# Fitting a nanobody to a Sebaldella Pleckstrin homology domain

An exposed leucine, projecting from a short helix, sat at the centre of this binding site. The target was a bacterial Pleckstrin homology domain-containing protein from Sebaldella, and the binder was a 114-residue nanobody. All structures were predicted, and every verdict on binding was computed from their interfaces rather than measured.

Target sequence: MKETIVARIRGLKESNPELFKDKVEFLMVEDEELLRTYQTSKEIIILTTKRIIFVEILGMTGKTQEYRSISYSRINSFSVETAGTFDFESKVRLWIFDSGVYELEFAKNTDIKPLLRIIGRNSL

Starting nanobody: QVQLVESGGGLVQAGGSLRLSCAASGSDISIYDAGWYRQAPGKQRELVAAIVPIGYIKYADSVKGRFTLSRDNAKNTVYLQMNSLKPEDTAVYYCNVDLSGEYWGQGTQVTVSS

Predicted starting complex, target first:
């Protein structure tokens, strides 16, 4: 299992999945629904019924965006670091099989419990 | 700590136009979801239009093609240009930043008469 950090995203805040529905429709499959979204000024994390989609702005102009899909079945393990409540700053690490580590740091007062439940339900 | 000042509401005849402004202070709105919701008497508050930090804009189906949302980051302000107004657009319009409901304007009345 690779231990190399391949993505580090800081300052994630929850957003409304409906705001992204039109933008990701082109890659959605039958029976796939958006469940939760988290974002920064440059990245979006979308949890669906089938996968996690990482959206990243590319290039100097910001015109190009990369959509990276990761199946829940590819998550070998995950961890959460928190100060006893999930409303304070939290760090989630995902070990993605044969890829590396995604490190997700959430802003203060971001509710990450739904994200943890979705990953747990679908990757275990 | 974010304060929102709304302006631009009023009474207008059907087919007319209004431009709403929401000037923010206390935080950079470009890092939050920002936009407009509306609430008619006896109805639930509904999304009209919102822009996310990365730049996507979502419109309610009922306003597509008639309303245009824009964001001026230098002025820390969100605008809603409302064209071809209909009586059913009558509502109190609320500016919202961070769609978790943390920061709302006090509302501006838009009334569209036939």
């Amino acid at each position: 299992m690779k231990e190399t950090i391949v993505a580090r995203i800081r300052g994630l805040k929850e957003s409304n999945p409906e705001l992204f529905k039109d933008k990701v429709e082109f890659l959605m499959v039958e029976d796939e629904e958006l469940l939760r979204t988290y974002q920064t000024s440059k990245e979006i994390i979308i949890l669906t019924t089938k996968r996690i989609i990482f959206v990243e702005i590319l290039g100097m102009t910001g015109k190009t965006q990369e959509y990276r899909s990761i199946s829940y079945s590819r998550i070998n393990s995950f961890s959460v670091e928190t100060a006893g409540t999930f409303d304070f700053e939290s760090k989630v690490r995902l070990w993605i099989f044969d890829s590396g580590v995604y490190e997700l740091e959430f802003a203060k007062n971001t509710d990450i419990k739904p994200l943890l439940r979705i990953i747990g339900r679908n990757s275990l | 700590q974010v304060q929102l000042v709304e302006s631009g509401g009023g009474l207008v005849q059907a087919g007319g136009s209004l431009r709403l402004s929401c000037a923010a202070s206390g935080s950079d709105i470009s890092i939050y979801d920002a936009g407009w919701y509306r609430q008619a008497p006896g109805k639930q508050r509904e999304l009209v239009a919102a822009i996310v930090p990365i730049g996507y804009i979502k419109y309610a189906d009922s306003v597509k093609g008639r309303f245009t949302l824009s964001r001026d980051n230098a002025k820390n302000t969100v605008y809603l240009q409302m064209n071809s107004l209909k009586p059913e657009d009558t509502a109190v319009y609320y500016c919202n930043v961070d769609l978790s409901g943390e920061y709302w304007g006090q509302g501006t009345q838009v009334t569209v008469s036939s």

Numbering is sequential along each chain, with no antibody scheme. In the starting model that leucine, target L19, touched side chains from all three of the nanobody's binding loops (CDRs). Each variant was built on the template, meaning the best design so far, and all mutations were in the binder.

## P53T/Y56V

Against the template, P53T/Y56V lost heavily on predicted affinity. In CDR2, P53 had rested against target Q39 and S41, while Y56 had touched target F20 and K23 and hydrogen-bonded to Q65 and Y67. The variant could not be placed reliably. Losing proline's rigidity or tyrosine's reach could have been responsible.

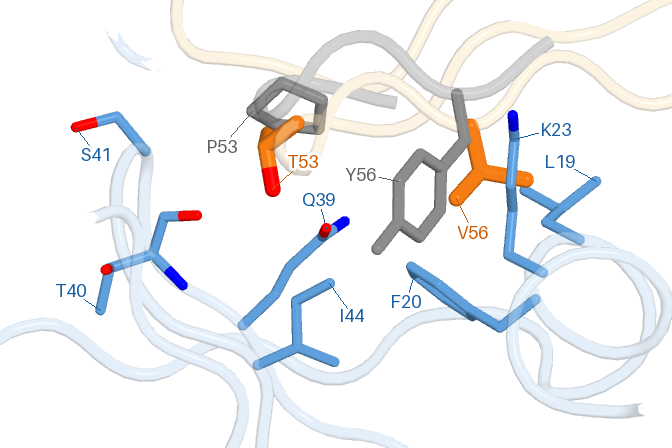
P53T/Y56V laid onto the earlier pose near target F20, K23 and Q39, with old side chains gray, new ones orange and target residues blue. Dashes in these pictures mark polar contacts in a single prediction; the description keeps to bonds found in a majority of the models.

## I31G/G101R

With I31G/G101R in place, the nanobody was predicted to bind more tightly, and this became the template. I31 in CDR1 had only grazed target K13, and neither new residue made a lasting contact. Elsewhere, binder Y56 gained a hydrogen bond to the backbone of target K23, while binder D61 approached the like-charged target D22. These mixed changes did not clearly explain the gain.

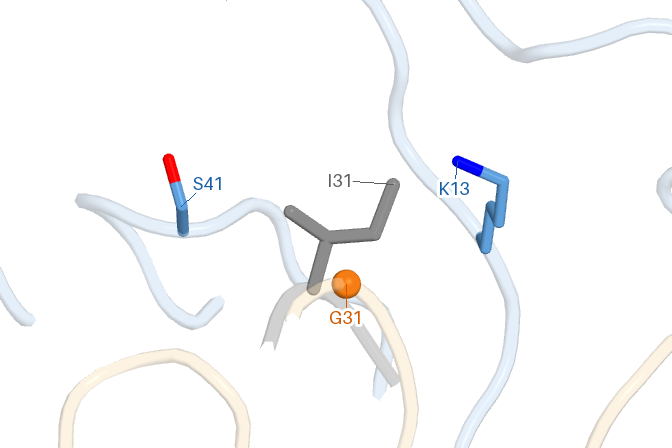
I31G beside target K13 and S41.

## V52G/I54L

Relative to the template, V52G/I54L seemed to strongly disfavor the modelled complex. In CDR2, V52 had covered target L19 and F20, and I54 had met target K42, I44 and I57. No dependable binding arrangement emerged. Glycine may have removed hydrophobic cover and loosened the loop, although its effect was not isolated.

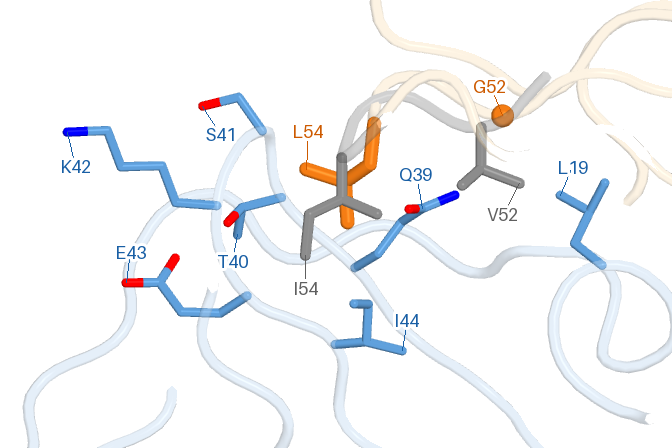
V52G/I54L near target L19, K42 and I44.

## Y56W

Y56W beat the template on predicted affinity and was carried forward. The template's tyrosine had engaged only target K23, through packing and a hydrogen bond to its backbone. Tryptophan gave up that bond but reached target F20, K23, V24, I44, V55 and Y67. Its larger ring system probably filled this mostly hydrophobic hollow between helix and strands more completely. Binder D61 also no longer lay close to target D22.

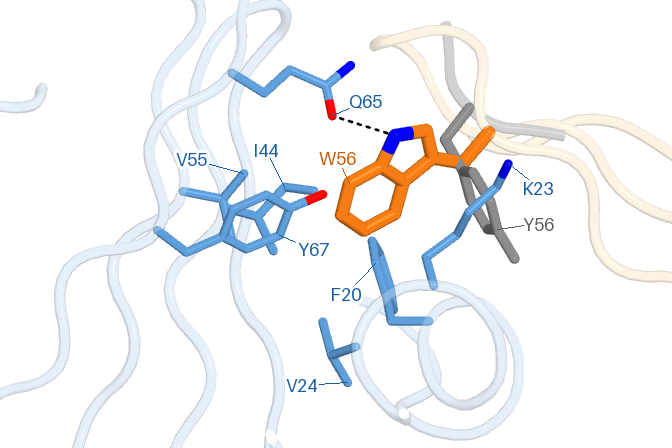
Y56W among target F20, K23, V24, I44, V55 and Y67.

## Y32N/L99D/S100G

Once Y32N/L99D/S100G was introduced, computed binding tightened, and all three mutations joined the template. Y32 in CDR1 had leaned on target K13, which N32 only brushed. In CDR3, position 99 traded faint contacts with target N16 and L19 for a faint one with K13, and position 100 remained unengaged. An aspartate near that lysine may have offered some attraction, but the contacts were too sparse to credit any one mutation.

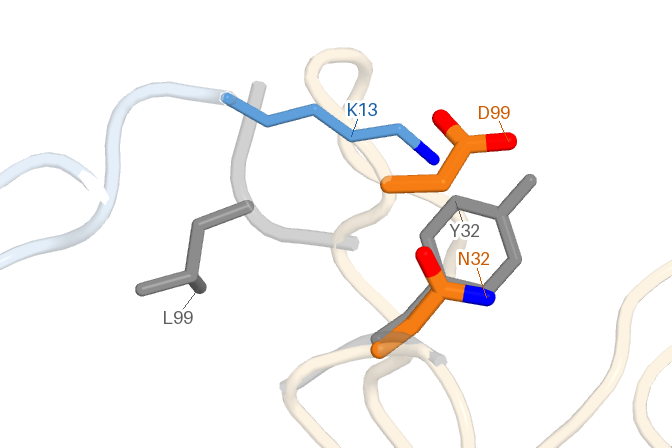
Y32N and L99D near target K13, with the old binder laid onto the new pose.

## D33E

D33E was predicted to make complex formation far less favorable than with the template. D33 in CDR1 had hydrogen-bonded to target S15 and Q39 while touching L19. Glutamate kept the Q39 bond and the L19 contact, but merely rested against S15. Since the charge was unchanged, the extra methylene probably pushed the carboxylate out of position for bridging both partners.

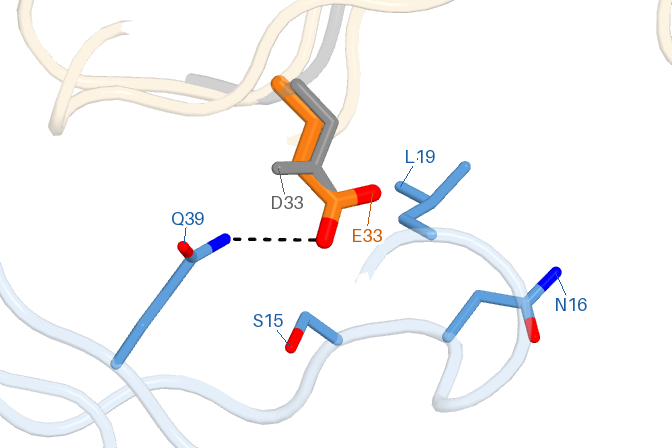
D33E with target S15, L19 and Q39.

## I54L/K58S

Against the template, I54L/K58S lost on modelled affinity. L54 still met target I44 and I57 and added K42. S58 in CDR2 stayed against target L19 but lacked lysine's salt bridge to target D22, a plausible cause of the decline. Elsewhere, binder L47 reached target E18, the backbone of binder I57 hydrogen-bonded to target K23, and binder D61 again came near the like charge of target D22.

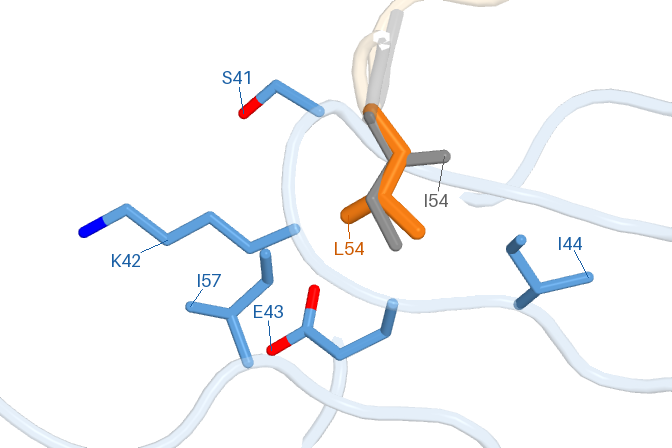
I54L beside target K42, I44 and I57.

## I54V

Carrying I54V, the nanobody was expected to bind about as before, so the template kept isoleucine. Valine preserved the contacts with target I44 and I57 and also touched K42. A slightly smaller branched hydrophobe apparently served this patch just as well.

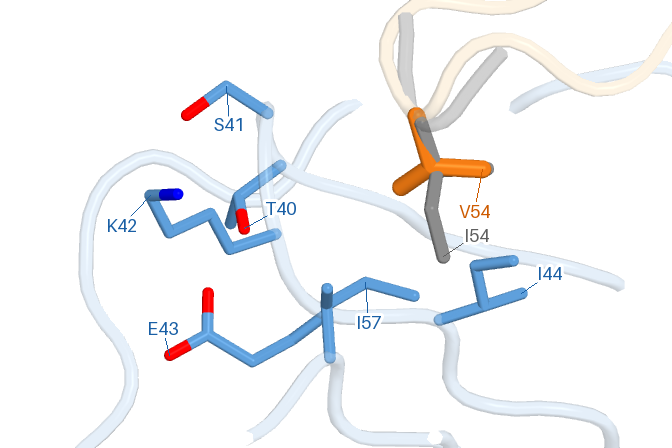
I54V next to target K42, I44 and I57.

## P53Y/W56Y

Relative to the template, P53Y/W56Y appeared to weigh heavily against complex formation in the prediction. P53 had contacted target Q39 and W56 had occupied the hollow, but the variant had no trustworthy placement. Tyrosine at 56 had supported a complex in earlier designs, which cast suspicion on the bulky replacement for proline, alone or in combination.

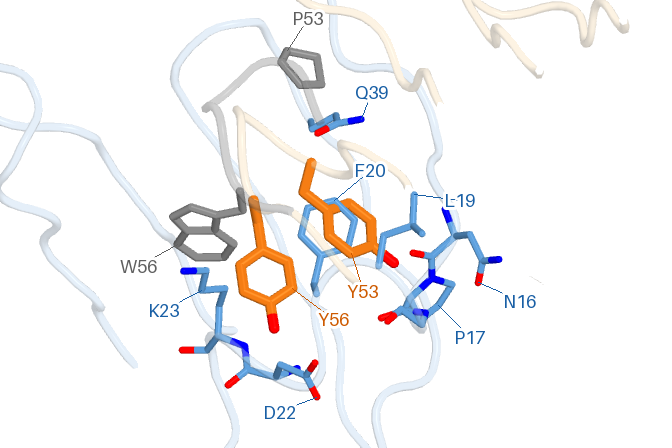
P53Y/W56Y laid onto the earlier pose, near target L19, F20, K23 and Q39.

## I54M

I54M roughly tied with the template on predicted affinity and was not retained. Methionine maintained the contacts with target I44 and I57 and extended to V55. Any benefit from that reach may have been offset by the cost of ordering a more flexible side chain.

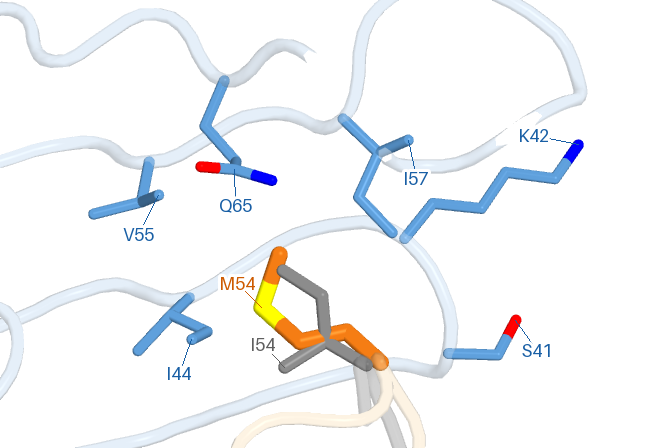
I54M alongside target I44, V55 and I57.

## V52I/P53A/R101K

With V52I/P53A/R101K, the nanobody was predicted to bind more loosely than the template. I52 touched target L19 and F20, as valine had. A53 replaced proline's packing against target Q39 with a backbone hydrogen bond, and K101 lost arginine's glancing contact with target N109. Crowding at 52 or a more mobile loop at 53 could have contributed, but the contacts singled out no cause.

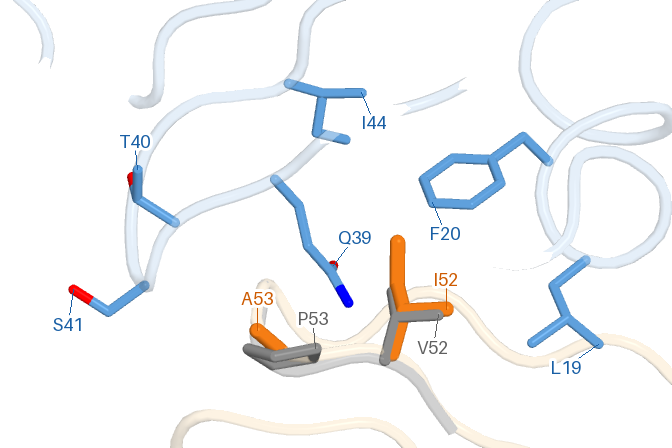
V52I and P53A near target L19, F20 and Q39.

## V52F

Compared with the template, V52F seemed to sharply disfavor the computed complex. Valine's fit against target L19 and F20 gave way to a model with no reliable binding position. The aromatic ring was probably too large. Together with the glycine and isoleucine variants, which carried other mutations too, this suggested a narrow size tolerance.

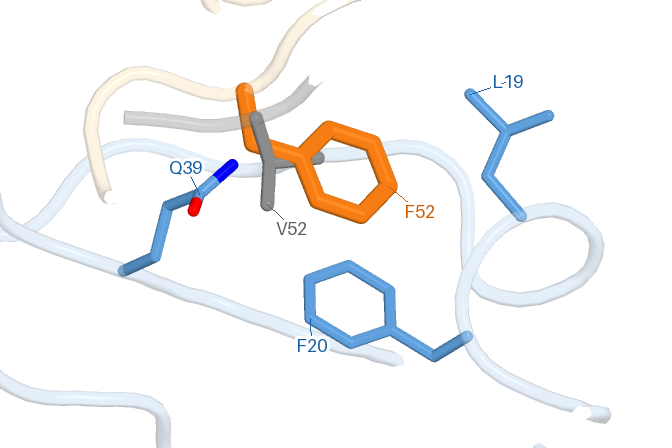
V52F with target L19, F20 and Q39.

## K58N

K58N fell far behind the template on predicted affinity. Lysine had lain against target L19 and D22 and formed a salt bridge with the latter. Asparagine kept the L19 contact and hydrogen-bonded to the backbone of target E18, but that neutral interaction apparently could not replace the charge pair. The earlier serine variant fitted the same reading.

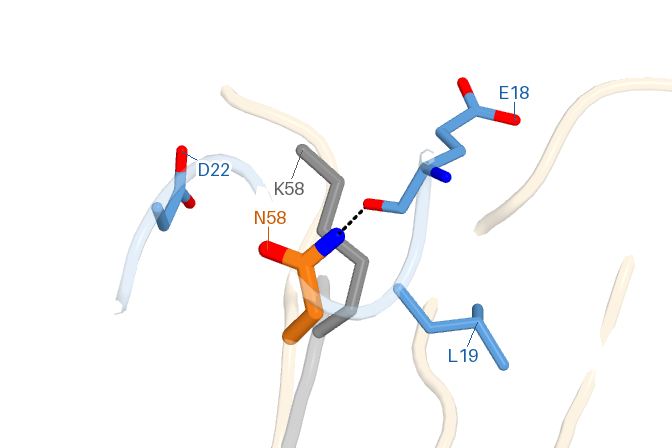
K58N beside target E18, L19 and D22.

## D33S/Y59G

After D33S/Y59G, modelled binding was much looser than the template's. Serine retained the hydrogen bond to target Q39 but lost S15 and L19. Position 59 in CDR2 had no persistent target contact before or after, yet the salt bridge from binder K64 to target D22 disappeared. Serine may have been too short to span its site, and glycine may have unsettled the neighbouring backbone.

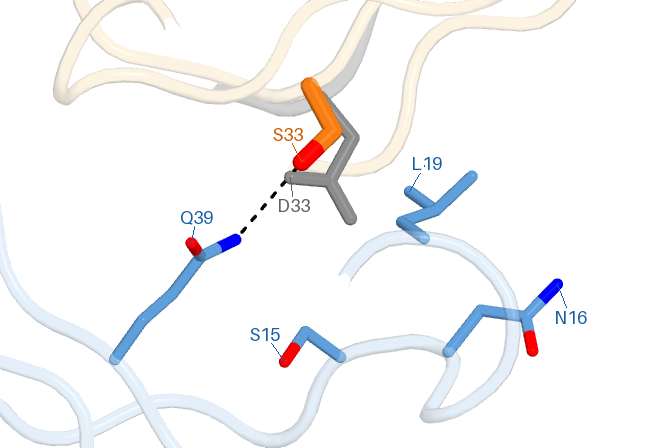
D33S near target S15, L19 and Q39.

## I54D

Relative to the template, I54D was predicted to greatly hinder complex formation. Isoleucine had nestled against target I44 and I57, whereas the aspartate variant found no convincing position. Since valine and methionine were tolerated, the likely problem was forcing a well-hydrated charge against a nonpolar surface.

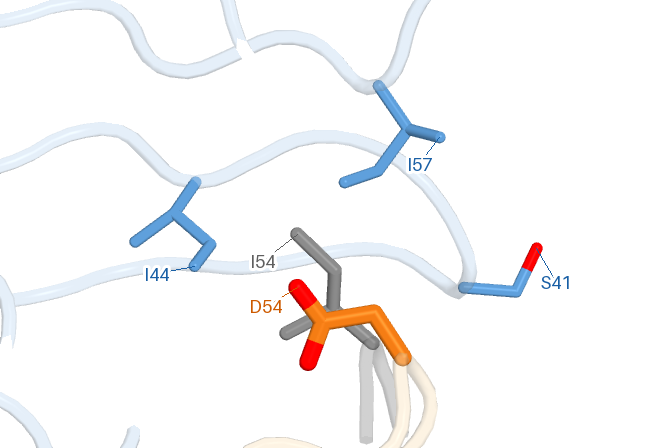
I54D laid onto the earlier pose, beside target S41, I44 and I57.

## W56Y/D99G

W56Y/D99G lost to the template on computed affinity. Tyrosine touched only target K23, giving up F20, V24, I44, V55 and Y67. G99 skimmed target K13, as aspartate had, and also E14. The emptier hollow was the likelier cause, in agreement with the single Y56W mutation.

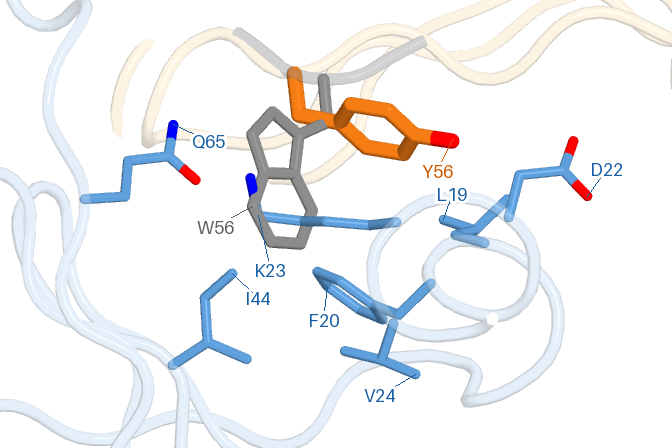
W56Y among target F20, K23, V24 and I44.

## What the target wanted from a binder

The best design overall carried I31G/Y32N/Y56W/L99D/S100G/G101R. It was predicted to bind far better than the starting nanobody, and its interface was modelled with confidence.

Final nanobody: QVQLVESGGGLVQAGGSLRLSCAASGSDISGNDAGWYRQAPGKQRELVAAIVPIGWIKYADSVKGRFTLSRDNAKNTVYLQMNSLKPEDTAVYYCNVDDGREYWGQGTQVTVSS

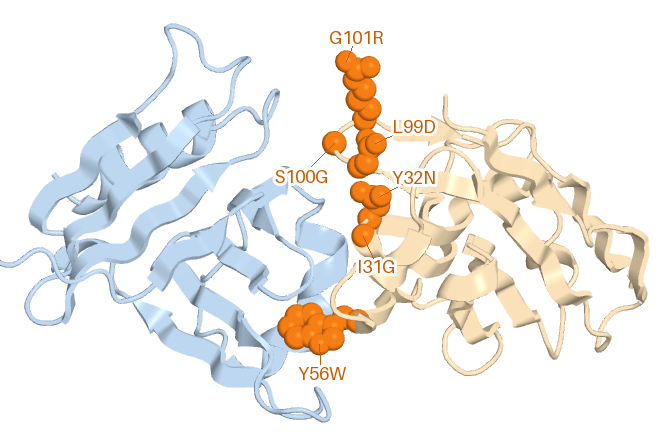
The whole final complex, with the target pale blue, the binder pale orange and side chains that differ from the start as orange spheres.

The predictions favored a hydrophobic core built mainly from CDR2. Tryptophan at binder position 56 filled the hollow between the target's helix and strands. A compact valine at 52 covered target L19 and F20, with binder L47 and A50 also against L19. Position 54 accepted isoleucine, valine or methionine opposite target I44 and I57. Proline seemed preferable at 53, although it was never changed alone.

Around that core, the models favored precise polar partners: aspartate at binder position 33 to bridge target S15 and Q39, and lysine at 58 to pair with target D22, supported by the binder's framework K64. They argued against an aromatic ring at 52, a negative charge at 54, a smaller residue at 56, a neutral one at 58, and probably any change of side-chain length at 33.